Designing a minibinder against a bee lipid-recognition protein

A phenylalanine on a loop, its ring within reach of neighboring binder helices, was the most distinctive residue of this site. It belonged to the target, an MD-2-related lipid-recognition domain-containing protein from Apidae, the bee family. All structures here were computed rather than measured, as was every verdict on whether a change strengthened, weakened or preserved binding.

The target sequence: MHFWLLIVCALQWYTVEADYDVILEDIDCSQVNEEYIKTCDFELNYDSTYGASLNSYIEIIKLFPEDVKIKADIFTARMGEYSVDLGFHIETSFCEVISDSNSIARPMIKAVNLDDVDNCPPAPGVYQGEDYVIDNMDGLPPSFPNGHYLVNMTLLNEDTTIVHFDIYVRIY

The starting design, a 64-residue minibinder: NISAAAAFDTAIAFAFEYAELLFRLEAIGGGDSEEAQELRRQMRELKEQWNEFKEKYQKQLENQ

Folding the sequences together gives this model.
């Protein structure tokens, strides 16, 4: 079975270094299920020379379900609004996604401090990060359409949302 | 079999291609030119290929 290798090869630019930058513009928790998460806070610090860095704090108070899923919905901006849904929606196992060290989803999951393979589903505790910068996008295509994107990243179980992150990035 | 990470990354790859076609269509102002019609055809074809991939992945999950 080489379908996955063909996907990577069809996106053959993954064998070359990306020649664009991804800048985190903002991140917030737009929905938080208080049964699971007590606190979800993000702070961006801007440096005109080196870009934005992220401080994050998440306190989990209940173990996530064993079969927790991840869903990402990607929008692009028009006229200052993130209203253009690209329409490629998929819901899949969160813990299986983070177990793949080569997944391009890992920088976004790392930004929210939930990328610990050995602690999945995430256990109760404080998940805190300082000075995080999205600076390594190896494995992405060598070019990507410049623009402003919103990634709605949702962790859920069946019809229950656990947390909804709005992640605003710029590609240039 | 399609891994969860590969399925997620494939969605990103399709989003990339679709965004490029969309931006090119908008750069020529949309409309009904032959170039605009061809871009829309490619966008539809991309969505069809995605629906086929997603259906295959979903059937795999149901068989687990």
């Amino acid at each position: 079975m080489h379908f996955w290798l063909l996907i990577v090869c069809a996106l053959q630019w993954y064998t070359v270094e990306a020649d664009y930058d991804v800048i985190l513009e903002d991140i917030d928790c737009s929905q938080v299920n208080e049964e699971y998460i007590k606190t979800c806070d993000f702070e961006l610090n801007y440096d005109s020379t080196y870009g934005a860095s992220l401080n994050s704090y998440i306190e989990i108070i209940k173990l996530f379900p064993e079969d927790v899923k991840i869903k990402a919905d990607i929008f692009t901006a028009r006229m200052g609004e993130y209203s253009v849904d690209l329409g490629f929606h998929i819901e899949t196992s969160f813990c299986e996604v983070i177990s793949d060290s080569n997944s391009i989803a890992r920088p976004m999951i790392k930004a929210v401090n939930l990328d610990d393979v050995d602690n999945c589903p995430p256990a109760p505790g404080v998940y805190q990060g300082e000075d995080y910068v999205i600076d390594n996008m190896d494995g992405l295509p060598p070019s990507f359409p410049n623009g402003h994107y919103l990634v709605n990243m949702t962790l859920l179980n069946e019809d229950t949302t656990i947390v909804h992150f709005d992640i605003y990035v710029r590609i240039y | 079999n399609i891994s969860a990470a590969a399925a997620f990354d494939t969605a990103i790859a399709f989003a990339f291609e679709y965004a490029e076609l969309l931006f090119r269509l908008e750069a020529i102002g949309g409309g009904d030119s032959e170039e605009a019609q061809e871009l829309r055809r490619q966008m539809r074809e991309l969505k069809e290929q995605w629906n086929e991939f997603k259906e295959k992945y979903q059937k795999q999950l149901e068989n687990q």

That phenylalanine was the target's Phe88. The binder's first helix met it with Phe14, Ala15 and Tyr18, and the second with Lys47 and Trp50. The first helix supplied most of the interface, running from the target's Glu96 and Asp100 at one end to its Arg78 at the other. Each trial made one or two substitutions in the best design so far and was compared with that design.

Trial 1. For Ala5Ile with Leu22Ile, both in the first helix, the prediction was much weaker binding. Ala5 had rested against the target's Asp100, and isoleucine reached Val97 and Ser103 as well. Binder position 22 only grazed the target before and after. The contacts did not explain the loss, and the starting design stayed in place.

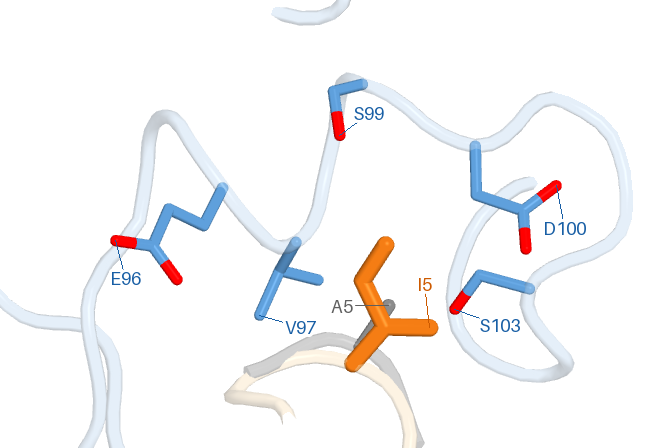
Ala5Ile, with the old side chain in gray, the new one in orange, and target residues including Val97, Asp100 and Ser103 in blue. Here and below, any dashes link polar atoms that lie close in one sampled model; some don't hold up in repeat predictions, and the text doesn't count them.

Trial 2. As a result of Asp9Trp and Lys47Tyr, a great deal of predicted affinity was lost. Asp9, in the first helix, had nestled against a target loop, hydrogen-bonding to Ser103 and the backbone of Ile104. Tryptophan traded this for a bond to the backbone of the target's Asn102. The binder's Tyr47 kept lysine's contacts with target Leu86 and Phe88, so position 9 was the likelier cause, though it was not isolated.

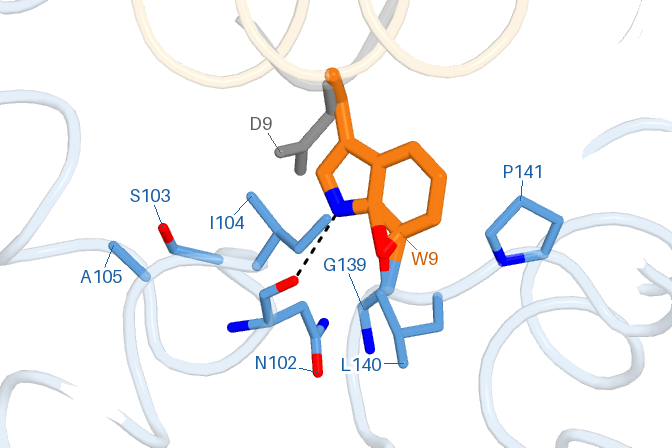
Asp9Trp beside the target's Asn102, Ser103 and Ile104.

Trial 3. With Ser3Arg and Phe8Asp, the binder was predicted to hold the target far less firmly. Ser3, just ahead of the first helix, had made no lasting contact, whereas Phe8 had lain in a largely nonpolar target patch including Ile70, Ala72 and Ala105. The variant could not be placed reliably on the target. Burying a charge where the ring had been was a plausible reason, although the arginine might also have mattered.

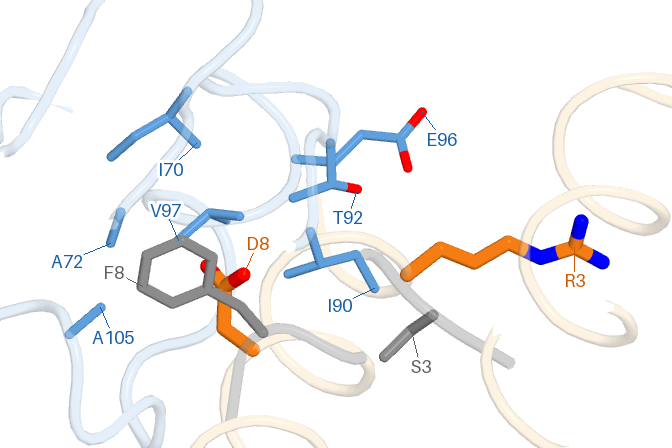
The Phe8Asp and Ser3Arg variant laid onto the earlier pose, with the target's Ile70, Ala72, Thr92 and Ala105.

Trial 4. The Asp9Met substitution reduced computed affinity. Methionine still touched the target's Ser103 and Ile104, but the hydrogen bonds disappeared, and the binder's Phe8 lost touch with target Ala105. A carboxylate is a good acceptor for hydroxyl and backbone NH groups, and nonpolar contact apparently could not replace it.

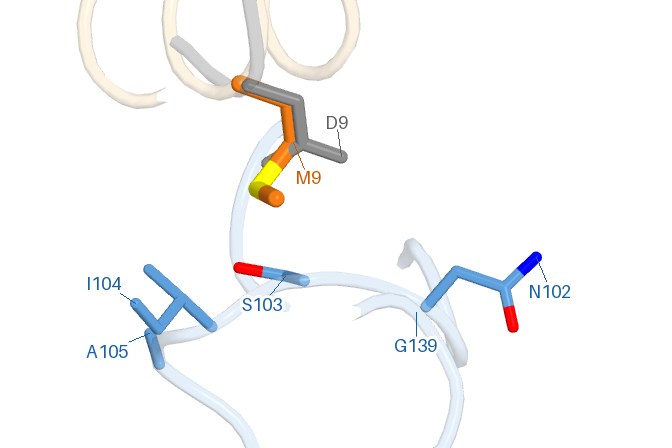
Asp9Met near the target's Ser103, Ile104 and Ala105.

Trial 5. The modelled effect of Asp9Phe with Phe53Leu was unfavorable for binding. Like methionine, phenylalanine lay against the target's Ser103 and Ile104 without hydrogen-bonding to them, and the binder's Ile12 also came away from Ile104. Position 53, in the second helix, gave up only a glancing contact with target Trp4. The result fitted a need for polar bonds at position 9.

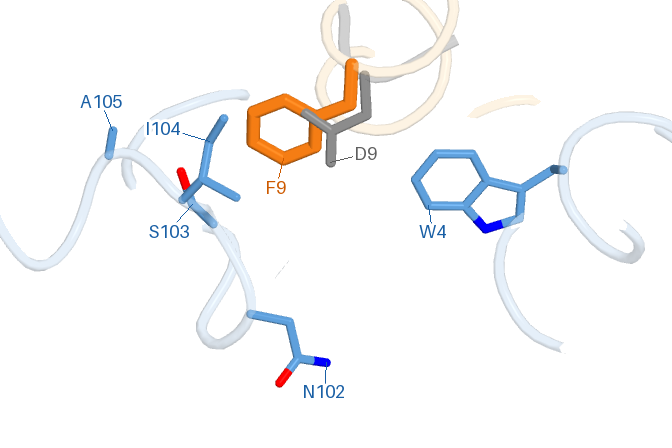
Asp9Phe with the target's Trp4, Ser103 and Ile104.

Trial 6. There was reason to expect that Glu17Gln with Glu20Pro made binding stronger. Both sat in the first helix, where position 17 had no settled target partner and position 20 touched the target's Pro145 before and after. The binder's Ala19 gained contact with target Phe144, while its Ala15 lost Phe88. Removing negative charge or reshaping the helix with proline might have helped, but the contacts gave no clear answer. Both substitutions were carried forward.

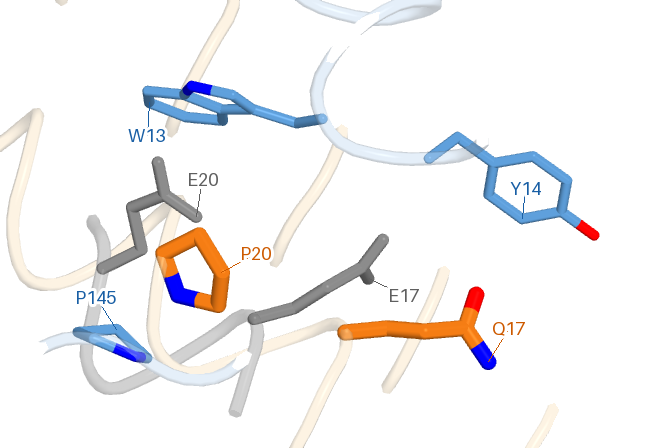
Glu20Pro and Glu17Gln with the target's Trp13, Tyr14 and Pro145.

Trial 7. For Phe23His with Phe53Ile, predicted binding was about unchanged from the best design so far. Phe23, late in the first helix, had touched the target's Thr76, Arg78, Pro145 and Tyr149, and the smaller histidine retained Thr76 and Pro145. Binder position 53 stayed out of the interface. The broader reach of phenylalanine seemed dispensable, but the pair was not adopted.

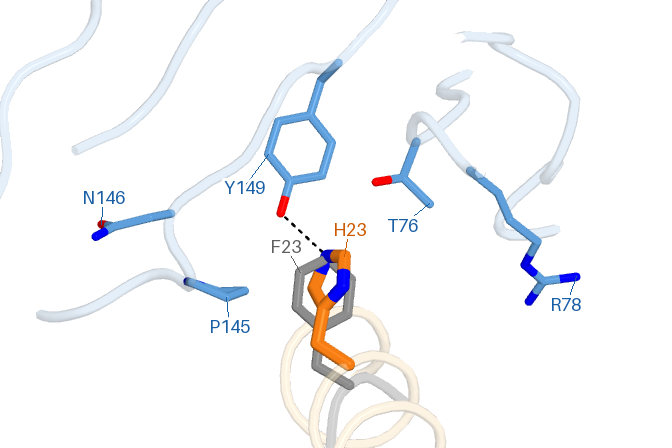
Phe23His among the target's Thr76, Arg78, Pro145 and Tyr149.

Trial 8. As a result of Ala19Gly and Phe23His, predicted affinity was gained. Ala19 had leaned on the target's Leu86 and Phe144, whereas glycine only brushed Leu86 and Tyr149. The binder shifted on the target, and its His23 now hydrogen-bonded to target Thr76. Its Ala7 reached target Ile90, and its Phe8 exchanged Lys71 and Ala105 for Met153. Losing a methyl group may have let the helix settle where histidine could use its polar ring, though neither substitution was tested alone. Both were kept.

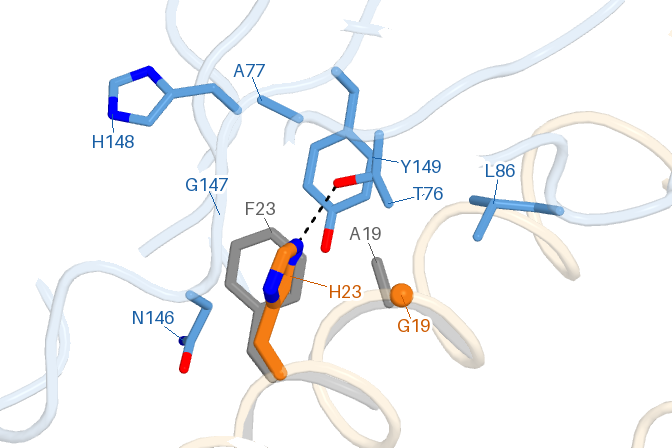
Phe23His and Ala19Gly, with the old binder laid onto the new pose beside the target's Thr76, Leu86 and Tyr149.

Trial 9. With Phe14Leu, the modelled binder held the target more firmly. This residue, midway along the first helix, lay against the target's Phe88 in either form, so the contacts did not explain the gain. A smaller, branched hydrophobic side chain may simply have fitted that ring more comfortably. Leu14 joined the best design so far.

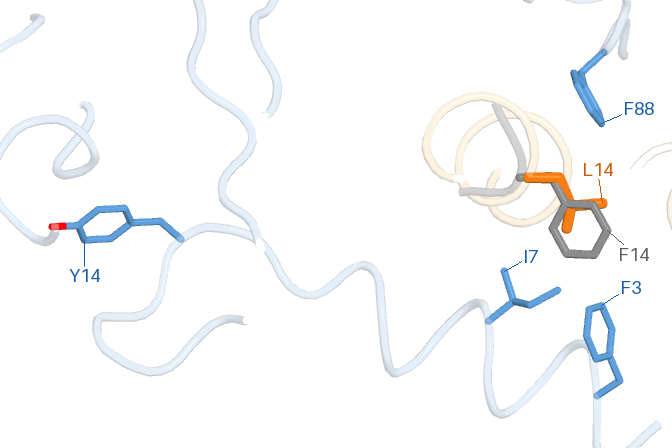
Phe14Leu with the target's Phe88, Phe3, Ile7 and Tyr14.

Trial 10. The Ala5His and Asp9Gln substitutions together reduced predicted affinity. Histidine added a hydrogen bond to the target's Asp100, but glutamine lost those to Ser103 and the Ile104 backbone while remaining in contact with the loop. Glutamine is longer than aspartate and uncharged, so polarity alone may not have sufficed. Extra bulk at binder position 5 could also have contributed.

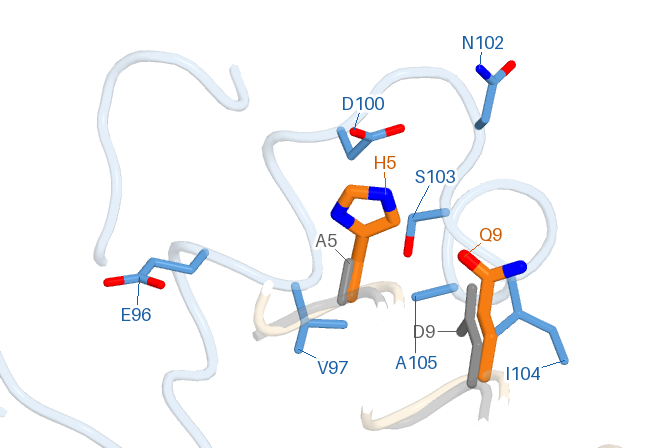
Asp9Gln and Ala5His beside the target's Asp100, Ser103 and Ile104.

Trial 11. The computed effect of Asp9Ile with Lys47Arg was strongly unfavorable. Arginine kept the second helix's hydrogen bond to the backbone of target Leu86 and added one to Gly87. Isoleucine, with no polar side-chain atoms, gave up the bonds to the target's Ser103 and Ile104. Farther along, the binder's Phe16 and Pro20 parted from target Val22 and Asn146, respectively. Any benefit from arginine was apparently outweighed.

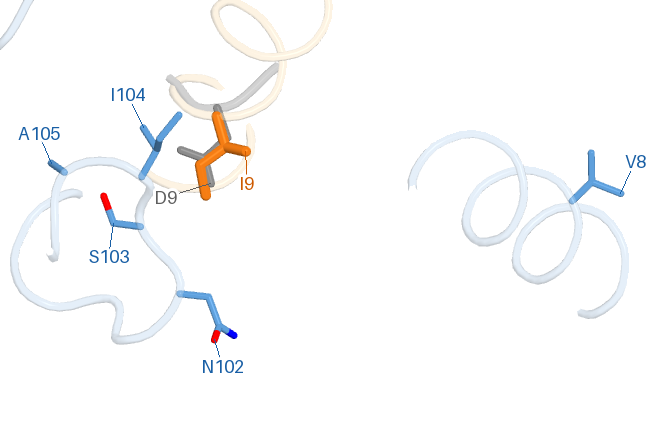
Asp9Ile near the target's Asn102, Ser103 and Ile104.

Trial 12. Ala11Val was expected to make binding neither appreciably stronger nor weaker. Alanine, in the first helix, had touched the target's Ile90, and valine extended to Phe88 and His89. There seemed to be room for a slightly larger side chain but no reward for it, and Ala11 stayed.

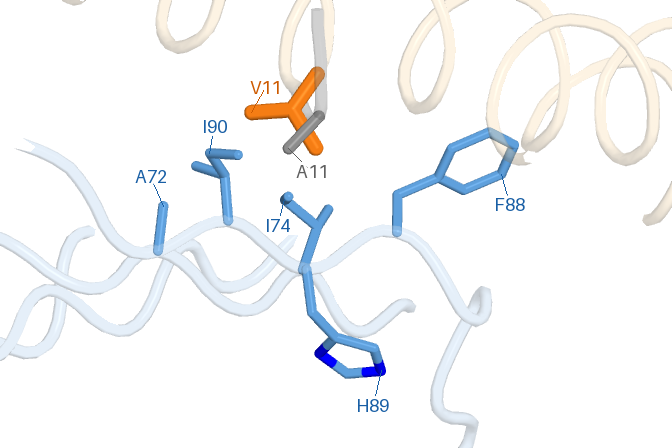
Ala11Val beside the target's Phe88, His89 and Ile90.

Trial 13. For Pro20His, the prediction was weakened binding. Proline had rested on the target's Asn146. In the variant, binder positions 19 and 20 made backbone hydrogen bonds to target Tyr149, while the Asn146 contact went and the binder's Phe16 lost target Val22. Proline may have supported a local helix shape that was worth more than the new bonds.

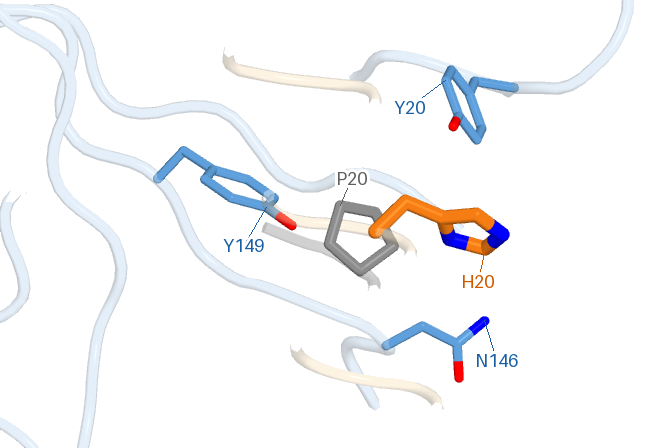
Pro20His with the target's Tyr20, Asn146 and Tyr149.

Trial 14. As a result of Phe8Asp alone, much of the predicted affinity was lost. In the best design so far, the ring sat among the target's Ile70, Ala72, Val97, Ile104 and Met153. With aspartate, no trustworthy bound arrangement emerged. This isolated what trial 3 had suggested, probably because a short, charged side chain could neither fill that oily pocket nor shed its water cheaply.

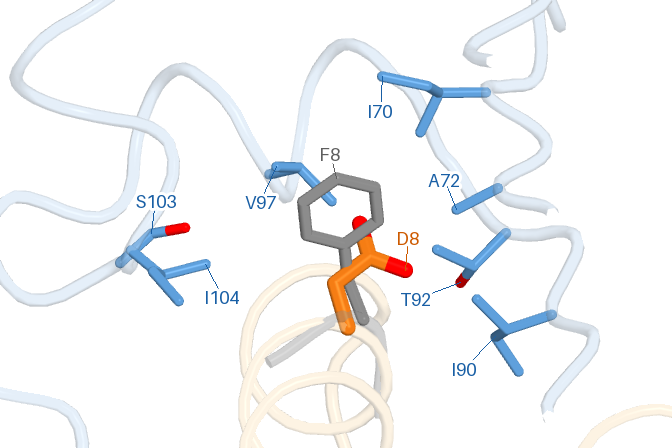
Phe8Asp laid onto the earlier pose, among the target's Ile70, Ala72, Val97 and Ile104.

Trial 15. With Ala15Tyr, the binder was computed to grip the target far less firmly. The alanine methyl group, in the middle of the first helix, had been tucked against the target's Ile74 and Phe88. The variant's placement was too uncertain to assign contacts, but the simplest inference was that tyrosine did not fit.

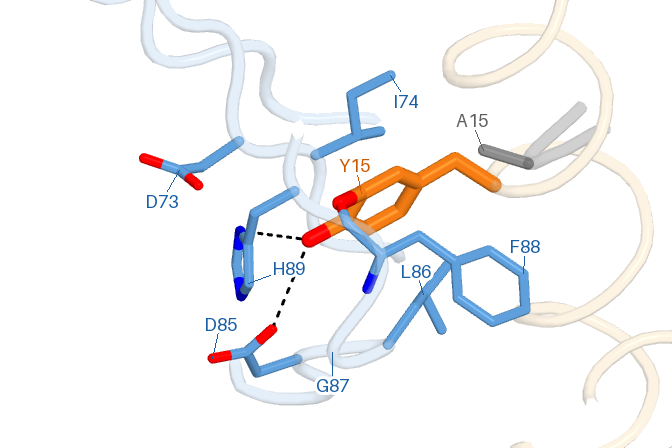
Ala15Tyr with the target's Ile74, Leu86 and Phe88.

Trial 16. The Gly19Val and Trp50Val substitutions sharply reduced modelled affinity. Gly19 had skimmed the target's Leu86 and Tyr149, while Trp50 had covered Phe88 and Ile90 from the second helix. No dependable complex was found. Crowding at position 19, lost hydrophobic surface at position 50, or both could have been responsible.

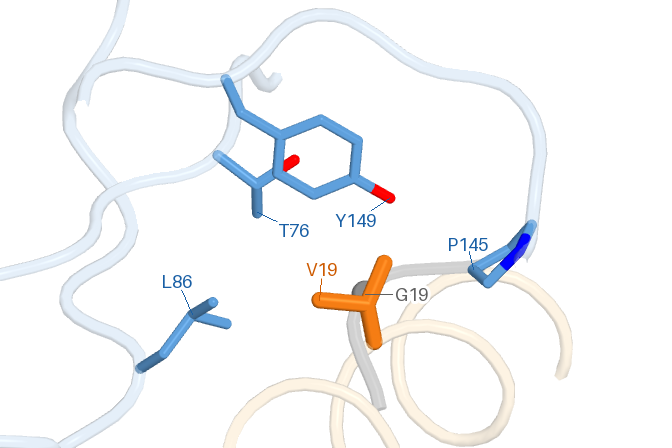
Gly19Val near the target's Thr76, Leu86, Pro145 and Tyr149.

Trial 17. The predicted effect of Glu26Asp was roughly neutral. At the far end of the first helix, either acid formed a salt bridge with the target's Arg78. The long, flexible arginine could presumably accommodate a shorter partner. Glu26 was retained.

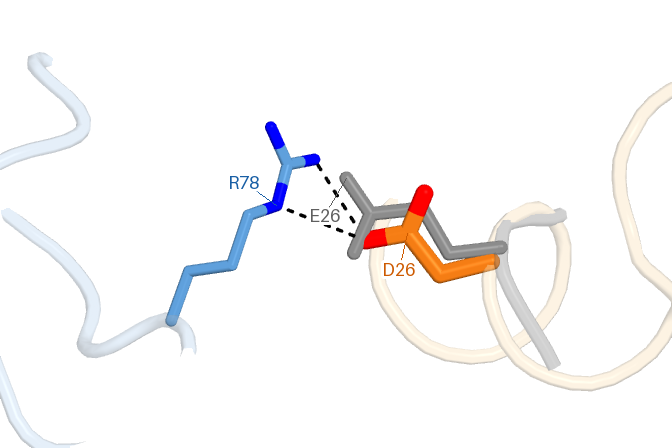
Glu26Asp beside the target's Arg78.

Trial 18. There was reason to expect that Asp9Tyr made binding much weaker. Tyrosine kept a hydrogen bond to the target's Ser103 and still touched Ile104, but lost the bond to its backbone. The binder's Phe16 and Pro20 also lost target Val22 and Asn146. Every replacement for Asp9 had lacked that backbone bond, which suggested that it was central to the value of aspartate here.

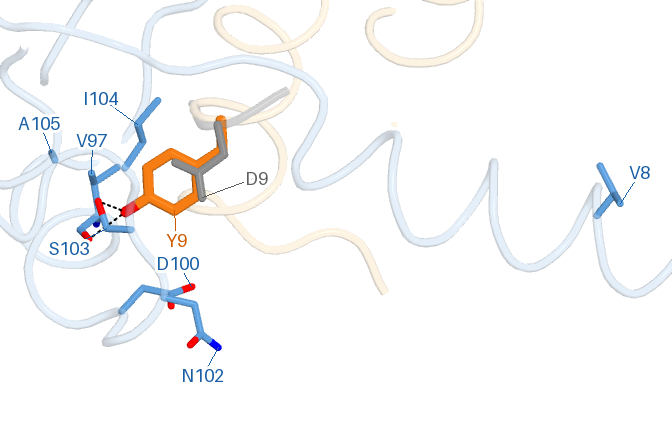
Asp9Tyr with the target's Asp100, Asn102, Ser103 and Ile104.

The best design overall came from trial 9. It carried Phe14Leu, Glu17Gln, Ala19Gly, Glu20Pro and Phe23His, had a confidently modelled interface, and was predicted to bind far better than the starting design.

Its sequence: NISAAAAFDTAIALAFQYGPLLHRLEAIGGGDSEEAQELRRQMRELKEQWNEFKEKYQKQLENQ

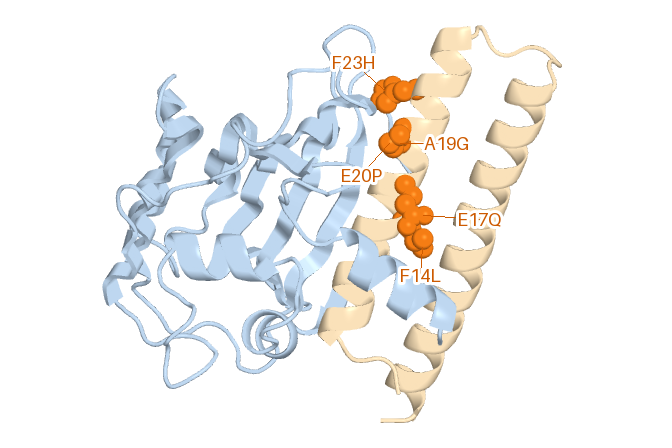
The whole final complex, with the target in pale blue, the binder in pale orange and the side chains that differ from the start as orange spheres.

The predictions favored a helix with a hydrophobic anchor next to a polar one. The binder's Phe8 filled the pocket around target Ile70, Val97 and Met153, and its Asp9 hydrogen-bonded to target Ser103 and the Ile104 backbone. Around the target's Phe88, they favored leucine over phenylalanine at binder position 14 and a small residue at 15, while accepting alanine or valine at 11. Farther along, they favored Pro20, which arrived with Gln17, and the pairing of Gly19 with a His23 bonded to target Thr76. Either acid served at position 26, opposite target Arg78.

The final model also placed the binder's Phe16 against target Val22, Tyr149, Val151, Val169 and Ile171, and its Trp50 over Phe88 and Ile90. Large aromatic side chains seemed to suit both places, though neither position was tested alone.

The changes to avoid, by these predictions, were an acid at position 8, any of the tested replacements for Asp9, and a large ring at 15. Larger residues at 5, and valine at 19 and 50, were suspect, but appeared only in paired substitutions. Added contacts often brought no predicted gain, and every accepted step kept its side chains about the same size or made them smaller.